Antibody Swaps on a Strand-and-Loop Surface, Design by Design

The surface covered by this antibody is built mostly from strands and the loops beside them, with a short helical stretch at one side. It mixes acidic side chains with aromatic and greasy ones, and a few basic residues lie among them. The target is a protein annotated as a serine/threonine protein phosphatase. Every structure here, and every change in binding, was computed rather than measured, so whether any design truly binds is unknown.

Target sequence: MRNLKDGIRSLVKIDFYGNVHKYFRGTDKDKRCENEVRILKALEERGCDFVPKLLDFDLAEDYICTTNCGSPAPNISRKKSDSLFAKLEKEFGVQHDDPEPRNITYNEKEGKFCVIDFELSTLLPMPAIEESSEEE

Starting antibody, heavy and light variable domains: VH: EVQLQQSGPELVKPGASVKMSCKASGYDILGGRINWVKQSHGKSLEWIGRIFPSIDIAFYNQKFKGKATLTVDKSSRTAHMELRSLTSADSALYFCVRLGMENGTLQIYWGQGTTVTVSS VL: DILLTQSPAILSVSPGERVSFSCRASQSVSSFLHWYQQRTNGSPRLVIKYASTLESGIPSRFSGSGSGTDFTLSINSVESEDIADYYCQQIYRGPPTFGGGTKLEIK

Numbering runs sequentially along each chain shown. The target's acidic residues include Asp30, Glu34, Asp56, Asp58 and Glu61; its aromatic ones include Tyr17, Tyr23, Phe57 and Tyr63. In the starting model, heavy-chain Arg33 and Arg50 and light-chain Arg93 form salt bridges with the acids, while the second heavy-chain loop (CDR-H2) lies over Met1, Lys13, Asp15, His21 and Tyr23. Each design below was compared with the parent sequence, meaning the best one so far.

1. The first design combined heavy-chain Arg33→Trp + light-chain Pro96→Arg. Arg33, in CDR-H1, formed salt bridges with target Asp56 and Asp58 and hydrogen-bonded to the backbone of Phe57; Pro96, in CDR-L3, made only slight contact with Ala60. The pair was predicted to be very harmful, and the parent sequence stayed unchanged. The model gave no reliable placement for either new side chain. Tryptophan cannot replace arginine's positive charge, a likely factor, though the swaps were not separated.

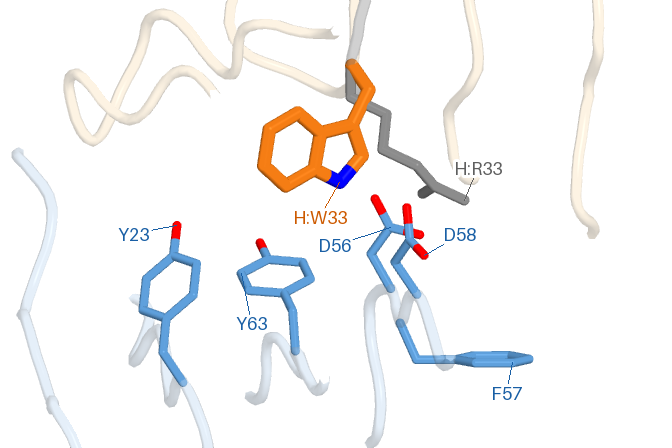
Heavy-chain Arg33→Trp laid onto the earlier pose, with the old side chain gray, the new one orange and target residues Tyr23, Asp56, Phe57, Asp58 and Tyr63 blue. Dashes in these pictures mark polar contacts in a single prediction; the description keeps to bonds found in a majority of the models.

2. Next came heavy-chain Gly31→His + Arg33→His + Arg50→Asn. Gly31 had no steady target contact, Arg33 held Asp56 and Asp58, and Arg50, in CDR-H2, formed salt bridges with Asp58 and Glu61. Predicted affinity decreased sharply, so the parent sequence was kept. The new side chains had no dependable modelled position. Loss of positive charge opposite three acids probably contributed, but the shares of the three swaps are unknown.

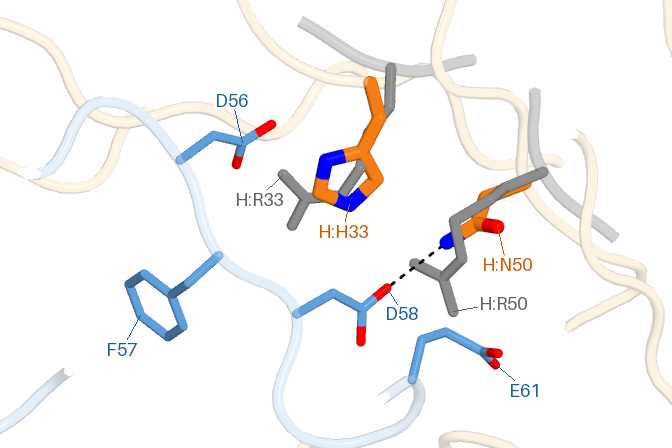
Heavy-chain Arg33→His and Arg50→Asn near target Asp56, Phe57, Asp58 and Glu61.

3. This design carried heavy-chain Arg33→Asn + Ile55→Trp + Met101→Asn. Besides the Arg33 salt bridges, the parent sequence had Ile55 of CDR-H2 against target Met1, Asp15, His21 and Tyr23, and Met101 of CDR-H3 against Leu55. The design ranked far lower and was not carried forward. Its interface could not be modelled with any certainty. Charge was lost at one position and bulk added at another; either could have hurt.

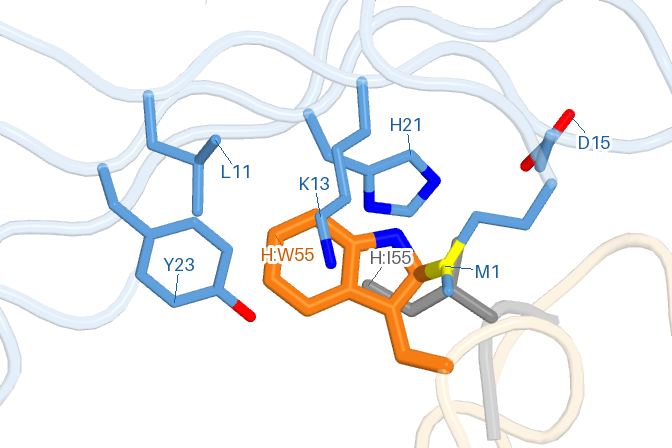
Heavy-chain Ile55→Trp near target Met1, Leu11, Lys13, Asp15, His21 and Tyr23.

4. The swaps here were heavy-chain Leu30→His + Phe52→Asp + light-chain Tyr50→Glu. Leu30 (CDR-H1) lightly brushed target Tyr17, Phe52 (CDR-H2) sat against Tyr63, and Tyr50 (CDR-L2) against Phe57. Together they were predicted to be roughly neutral, and the parent sequence stayed. His30 now met Phe16 and Tyr17, Asp52 hydrogen-bonded to Tyr23, and Glu50 formed a salt bridge with Lys41 while still touching Phe57. Arg33 also reached Tyr63, but a backbone hydrogen bond between light-chain Tyr92 and Ala60 disappeared. Gains and losses may have offset each other.

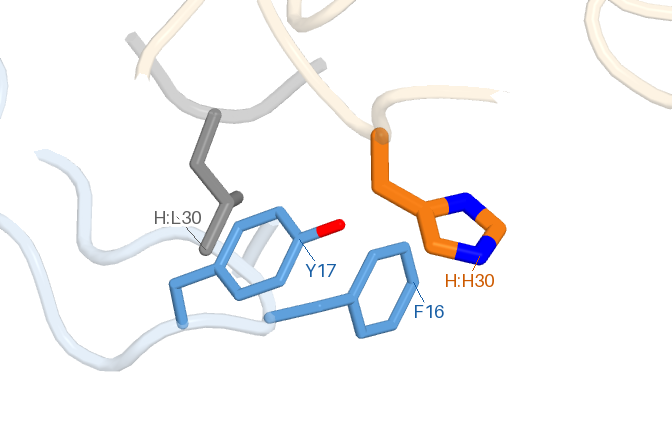
Heavy-chain Leu30→His near target Phe16 and Tyr17, with the old binder laid onto the new pose.

5. Heavy-chain Leu30→His returned, joined by light-chain Arg93→Tyr + Gly94→Asn. In CDR-L3, Arg93 formed salt bridges with target Asp30 and Glu34, and Gly94 lightly touched Ala60. This combination was expected to hurt badly, and the parent sequence remained. No trustworthy contacts emerged for the new residues. Tyrosine lacks the charge to pair with those acids, which may explain part of the drop, although Asn94 was not tested apart from it.

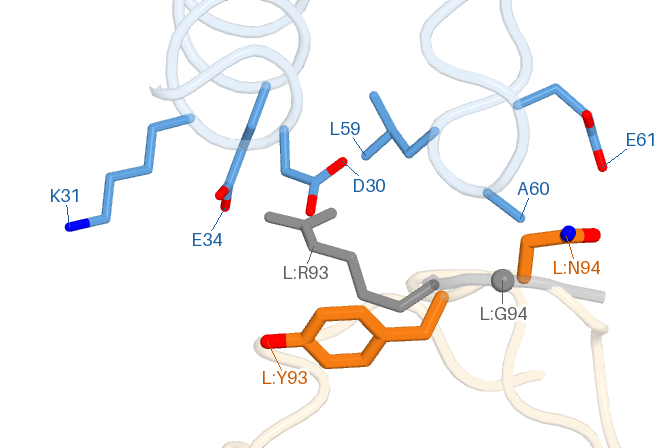
Light-chain Arg93→Tyr and Gly94→Asn near target Asp30, Lys31, Glu34, Leu59, Ala60 and Glu61.

6. Two small changes in CDR-H2 followed: heavy-chain Ser54→Ala + Ile55→Val. Ser54 rested on target Asp15, and Ile55 on Met1, Asp15, His21 and Tyr23. Predicted affinity increased greatly, and both swaps entered the parent sequence. Ala54 stayed against Asp15, while Val55 contacted Met1, Lys13 and His21. Arg33 added packing against Asp58, and Ile57 against Tyr23. Smaller side chains may fit more easily here, but the pair leaves individual credit open.

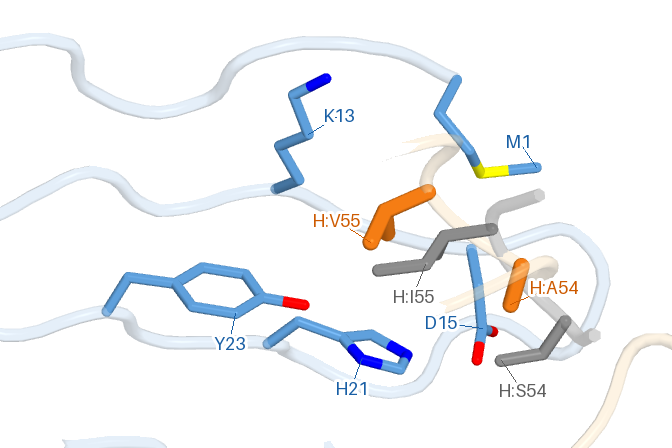
Heavy-chain Ser54→Ala and Ile55→Val near target Met1, Lys13, Asp15, His21 and Tyr23.

7. A single swap, heavy-chain Phe52→Trp, enlarged an aromatic residue in CDR-H2 that touched target Tyr23 and Tyr63. It was predicted to be very harmful, leaving the parent sequence as it was. Trp52 kept both contacts and added Glu61, yet light-chain Gly94 lost a backbone hydrogen bond with Ala60. The larger ring system may have been too bulky for the site.

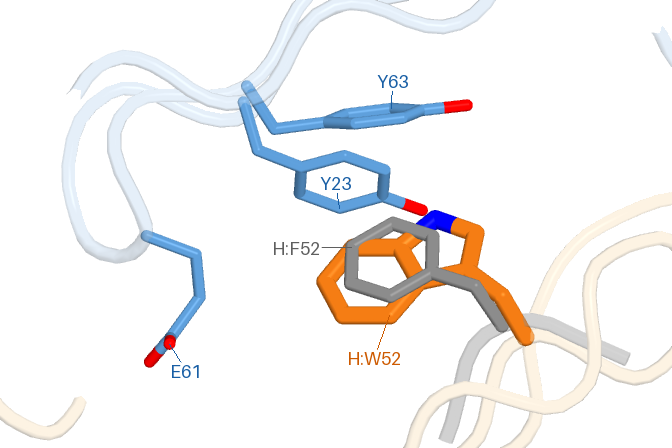
Heavy-chain Phe52→Trp near target Tyr23, Glu61 and Tyr63.

8. Heavy-chain Phe59→Trp made a similar enlargement elsewhere in CDR-H2, where Phe59 lay against target Tyr23. The design ranked far lower, and Phe59 was retained. Trp59 still touched Tyr23 and also met Glu61, so the listed contacts do not explain the drop. Excess bulk is one possibility.

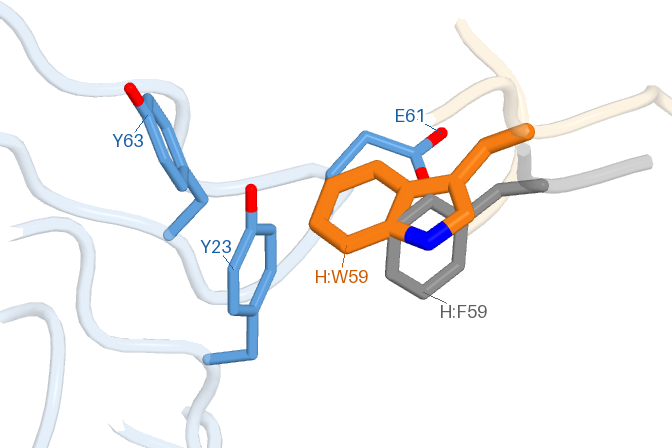
Heavy-chain Phe59→Trp near target Tyr23, Glu61 and Tyr63.

9. Heavy-chain Val55→Leu altered the residue touching target Met1, Lys13 and His21. Predicted affinity decreased steeply, and Val55 stayed in the parent sequence. Leu55 touched Lys13, Asp15, His21 and Tyr23 but no longer Met1, and the backbone hydrogen bond between light-chain Gly94 and Ala60 was lost. Leucine is larger than valine and may fit less well, though the contacts alone do not account for so big a fall.

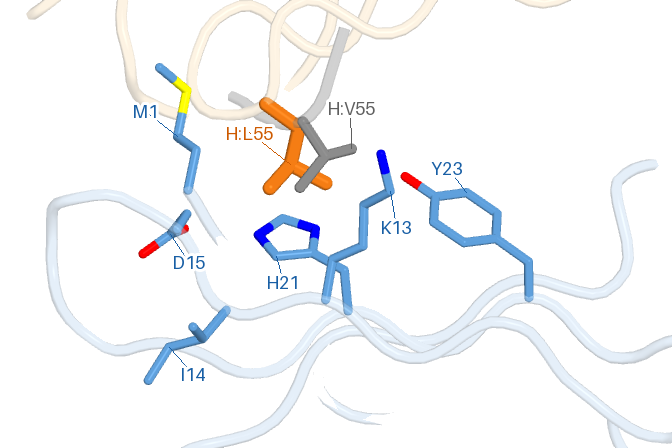
Heavy-chain Val55→Leu near target Met1, Lys13, Ile14, Asp15, His21 and Tyr23.

10. Heavy-chain Phe52→Thr replaced the aromatic ring against target Tyr23 and Tyr63 with a small polar side chain. It was predicted to be helpful, and Thr52 joined the parent sequence. The packing gave way to a hydrogen bond with Tyr23, and Arg33 now lay against Tyr63. A compact residue able to hydrogen-bond probably suits this spot better than a large ring.

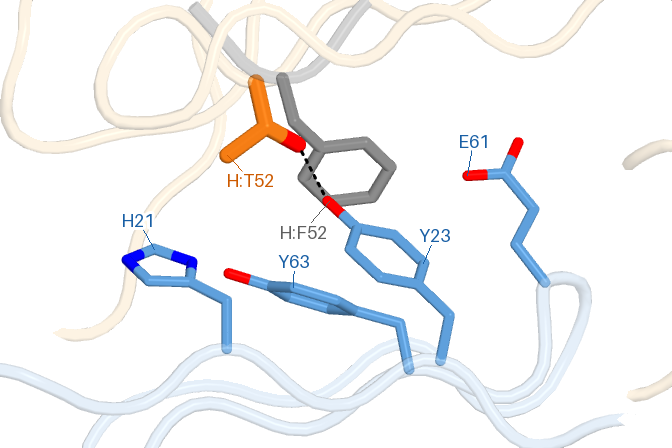
Heavy-chain Phe52→Thr near target His21, Tyr23, Glu61 and Tyr63.

11. This design joined heavy-chain Ile57→Val + Met101→Arg + light-chain Tyr92→His. Ile57 touched target Lys13 and Tyr23; Met101 touched Leu55 and Asp56; Tyr92 hydrogen-bonded to Glu34, packed against Glu34 and Leu59, and shared a backbone hydrogen bond with Ala60. The set was expected to hurt, so the parent sequence held. Val57 kept its contacts and Arg101 gained a salt bridge with Asp56, but His92 kept only the hydrogen bond to Glu34. Tyrosine's lost packing may have mattered, though the cause was not isolated.

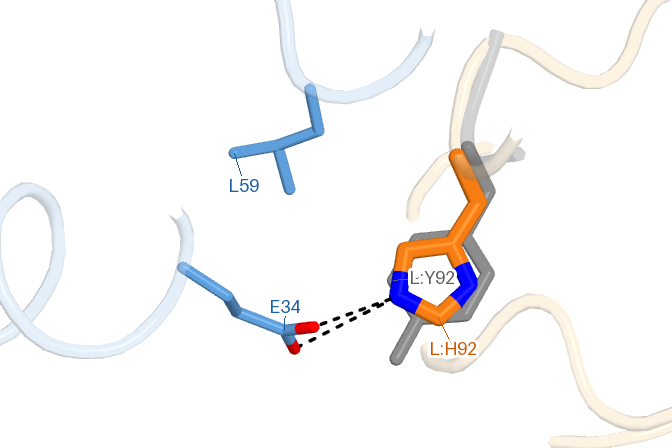
Light-chain Tyr92→His near target Glu34 and Leu59.

12. The heavy chain next took Asp28→Tyr + Val55→Tyr + Gly100→His. Asp28 (CDR-H1) hydrogen-bonded to target Tyr17. Val55 packed against Met1, Lys13, Asp15 and His21, while its backbone hydrogen-bonded to Lys13. Gly100 (CDR-H3) only grazed Asp56. The design ranked much lower and was set aside, with its new side chains lacking a dependable placement. All three swaps added size, which may have disturbed the fit, but none can be singled out.

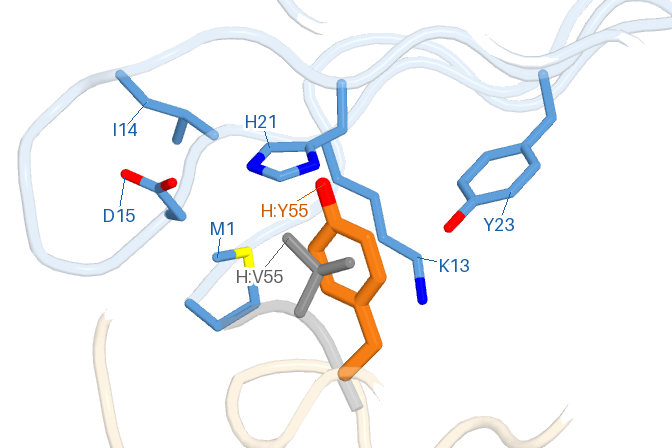
Heavy-chain Val55→Tyr near target Met1, Lys13, Ile14, Asp15, His21 and Tyr23.

13. Heavy-chain Gly31→Phe + light-chain Phe32→Tyr + Ile91→Val came together. Gly31 had no steady partner, Phe32 (CDR-L1) lay against target Phe57 and Leu59, and Ile91 (CDR-L3) made slight contact with Leu59 and Ala60. Predicted affinity increased, and all three entered the parent sequence. Phe31 now packed against Tyr17, while Tyr32 and Val91 kept their predecessors' contacts. Met101 gained Phe57, but Tyr92 lost its backbone bond with Ala60. The new aromatic contact at Tyr17 is a plausible contributor, not a proven one.

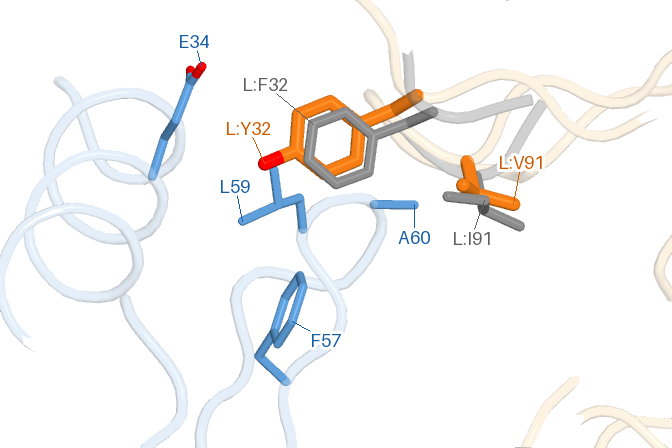
Light-chain Phe32→Tyr and Ile91→Val near target Glu34, Phe57, Leu59 and Ala60.

14. Heavy-chain Gln107→Ala trimmed a CDR-H3 residue with no steady target contact. It was predicted to be essentially harmless, bringing no clear gain, and Gln107 was kept. Ala107 had no steady contact either, which fits the small effect.

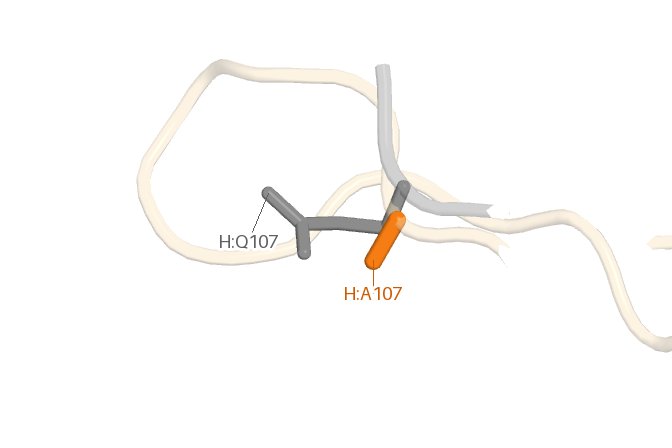
Heavy-chain Gln107→Ala, with no target residue close enough to be drawn.

15. Two light-chain swaps followed, Tyr50→Ser + Gly94→Val. Tyr50 lightly touched target Phe57, and Gly94 lightly touched Ala60. The design ranked lower, and the parent sequence was retained. Ser50 had no steady contact. Val94 packed against Ala60 and shared a backbone hydrogen bond with it, as did Tyr92, while Pro96 lost its packing there. These mixed changes do not clearly explain the result.

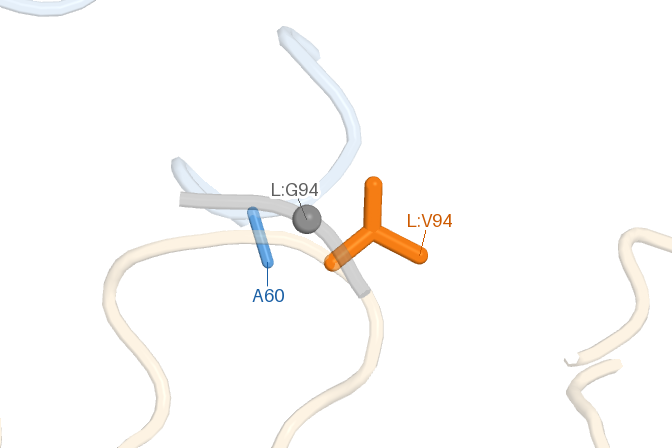
Light-chain Gly94→Val near target Ala60.

16. Heavy-chain Arg33→Asn was now made alone. Arg33 formed salt bridges with target Asp56 and Asp58, hydrogen-bonded to the backbone of Phe57, and packed against Asp58 and Tyr63. The swap was predicted to be severely harmful, and Arg33 stayed. Asn33 scarcely reached Asp56; Arg50 picked up packing against Asp58 and Tyr63, without rescuing the prediction. The loss of positive charge beside two acids is the likely reason.

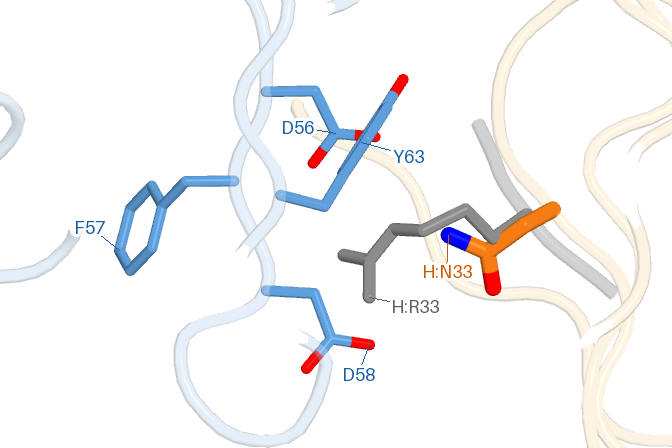
Heavy-chain Arg33→Asn near target Asp56, Phe57, Asp58 and Tyr63.

17. Heavy-chain Leu30→Phe changed a CDR-H1 residue resting on target Tyr17. Predicted affinity was nearly unchanged, and Leu30 was kept. Phe30 touched Tyr17 only slightly, suggesting that this contact adds little to the predicted binding.

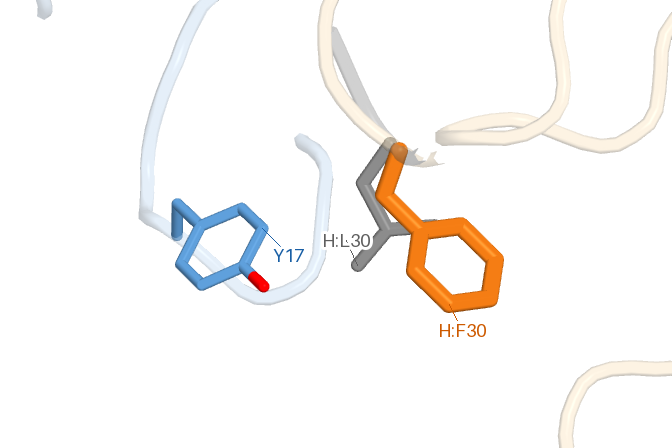
Heavy-chain Leu30→Phe near target Tyr17.

The overall best was therefore the thirteenth design, which carried heavy-chain Gly31→Phe, Phe52→Thr, Ser54→Ala and Ile55→Val with light-chain Phe32→Tyr and Ile91→Val. It was predicted to bind far better than the starting antibody.

Best design, heavy and light variable domains: VH: EVQLQQSGPELVKPGASVKMSCKASGYDILFGRINWVKQSHGKSLEWIGRITPAVDIAFYNQKFKGKATLTVDKSSRTAHMELRSLTSADSALYFCVRLGMENGTLQIYWGQGTTVTVSS VL: DILLTQSPAILSVSPGERVSFSCRASQSVSSYLHWYQQRTNGSPRLVIKYASTLESGIPSRFSGSGSGTDFTLSINSVESEDIADYYCQQVYRGPPTFGGGTKLEIK

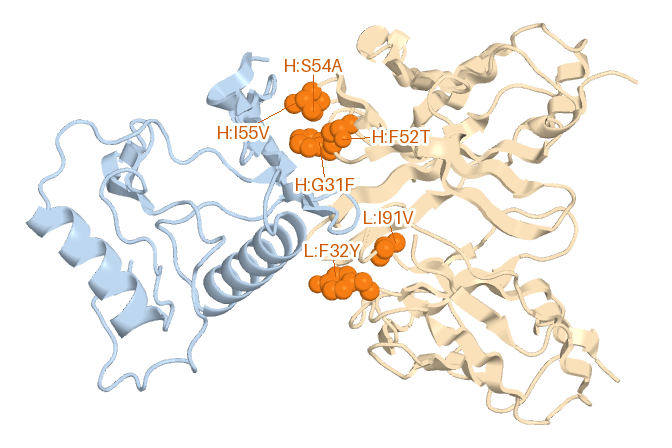
The whole final complex, with the target pale blue, the binder pale orange and the side chains that differ from the start shown as orange spheres.

What this target wants from a binder

The predictions most firmly favor arginine at heavy-chain 33, facing target Asp56 and Asp58: asparagine alone was very costly there, and every design that replaced this arginine fell far. Positive charge also appears useful at heavy-chain 50, near Glu61, and at light-chain 93, near Asp30 and Glu34, although those arginines were replaced only alongside other residues.

In CDR-H2, the predictions favor compact side chains. Threonine at 52 improved on phenylalanine, whereas tryptophan was very harmful. Valine at 55 was much preferred to leucine; its advantage over isoleucine came together with alanine at 54, so that credit is shared. Phenylalanine at 59, against Tyr23, was favored over tryptophan.

Near Tyr17, phenylalanine at heavy-chain 31 looks promising, but it arrived with two light-chain swaps. Position 30 tolerated phenylalanine. Light-chain Tyr92, beside Glu34 and Leu59, seems worth keeping, again with some doubt.

The predictions therefore advise against removing Arg33 or adding bulk at heavy-chain 52, 55 or 59. They also caution that extra contacts do not guarantee stronger predicted binding: both single tryptophan swaps gained a contact and still ranked far lower.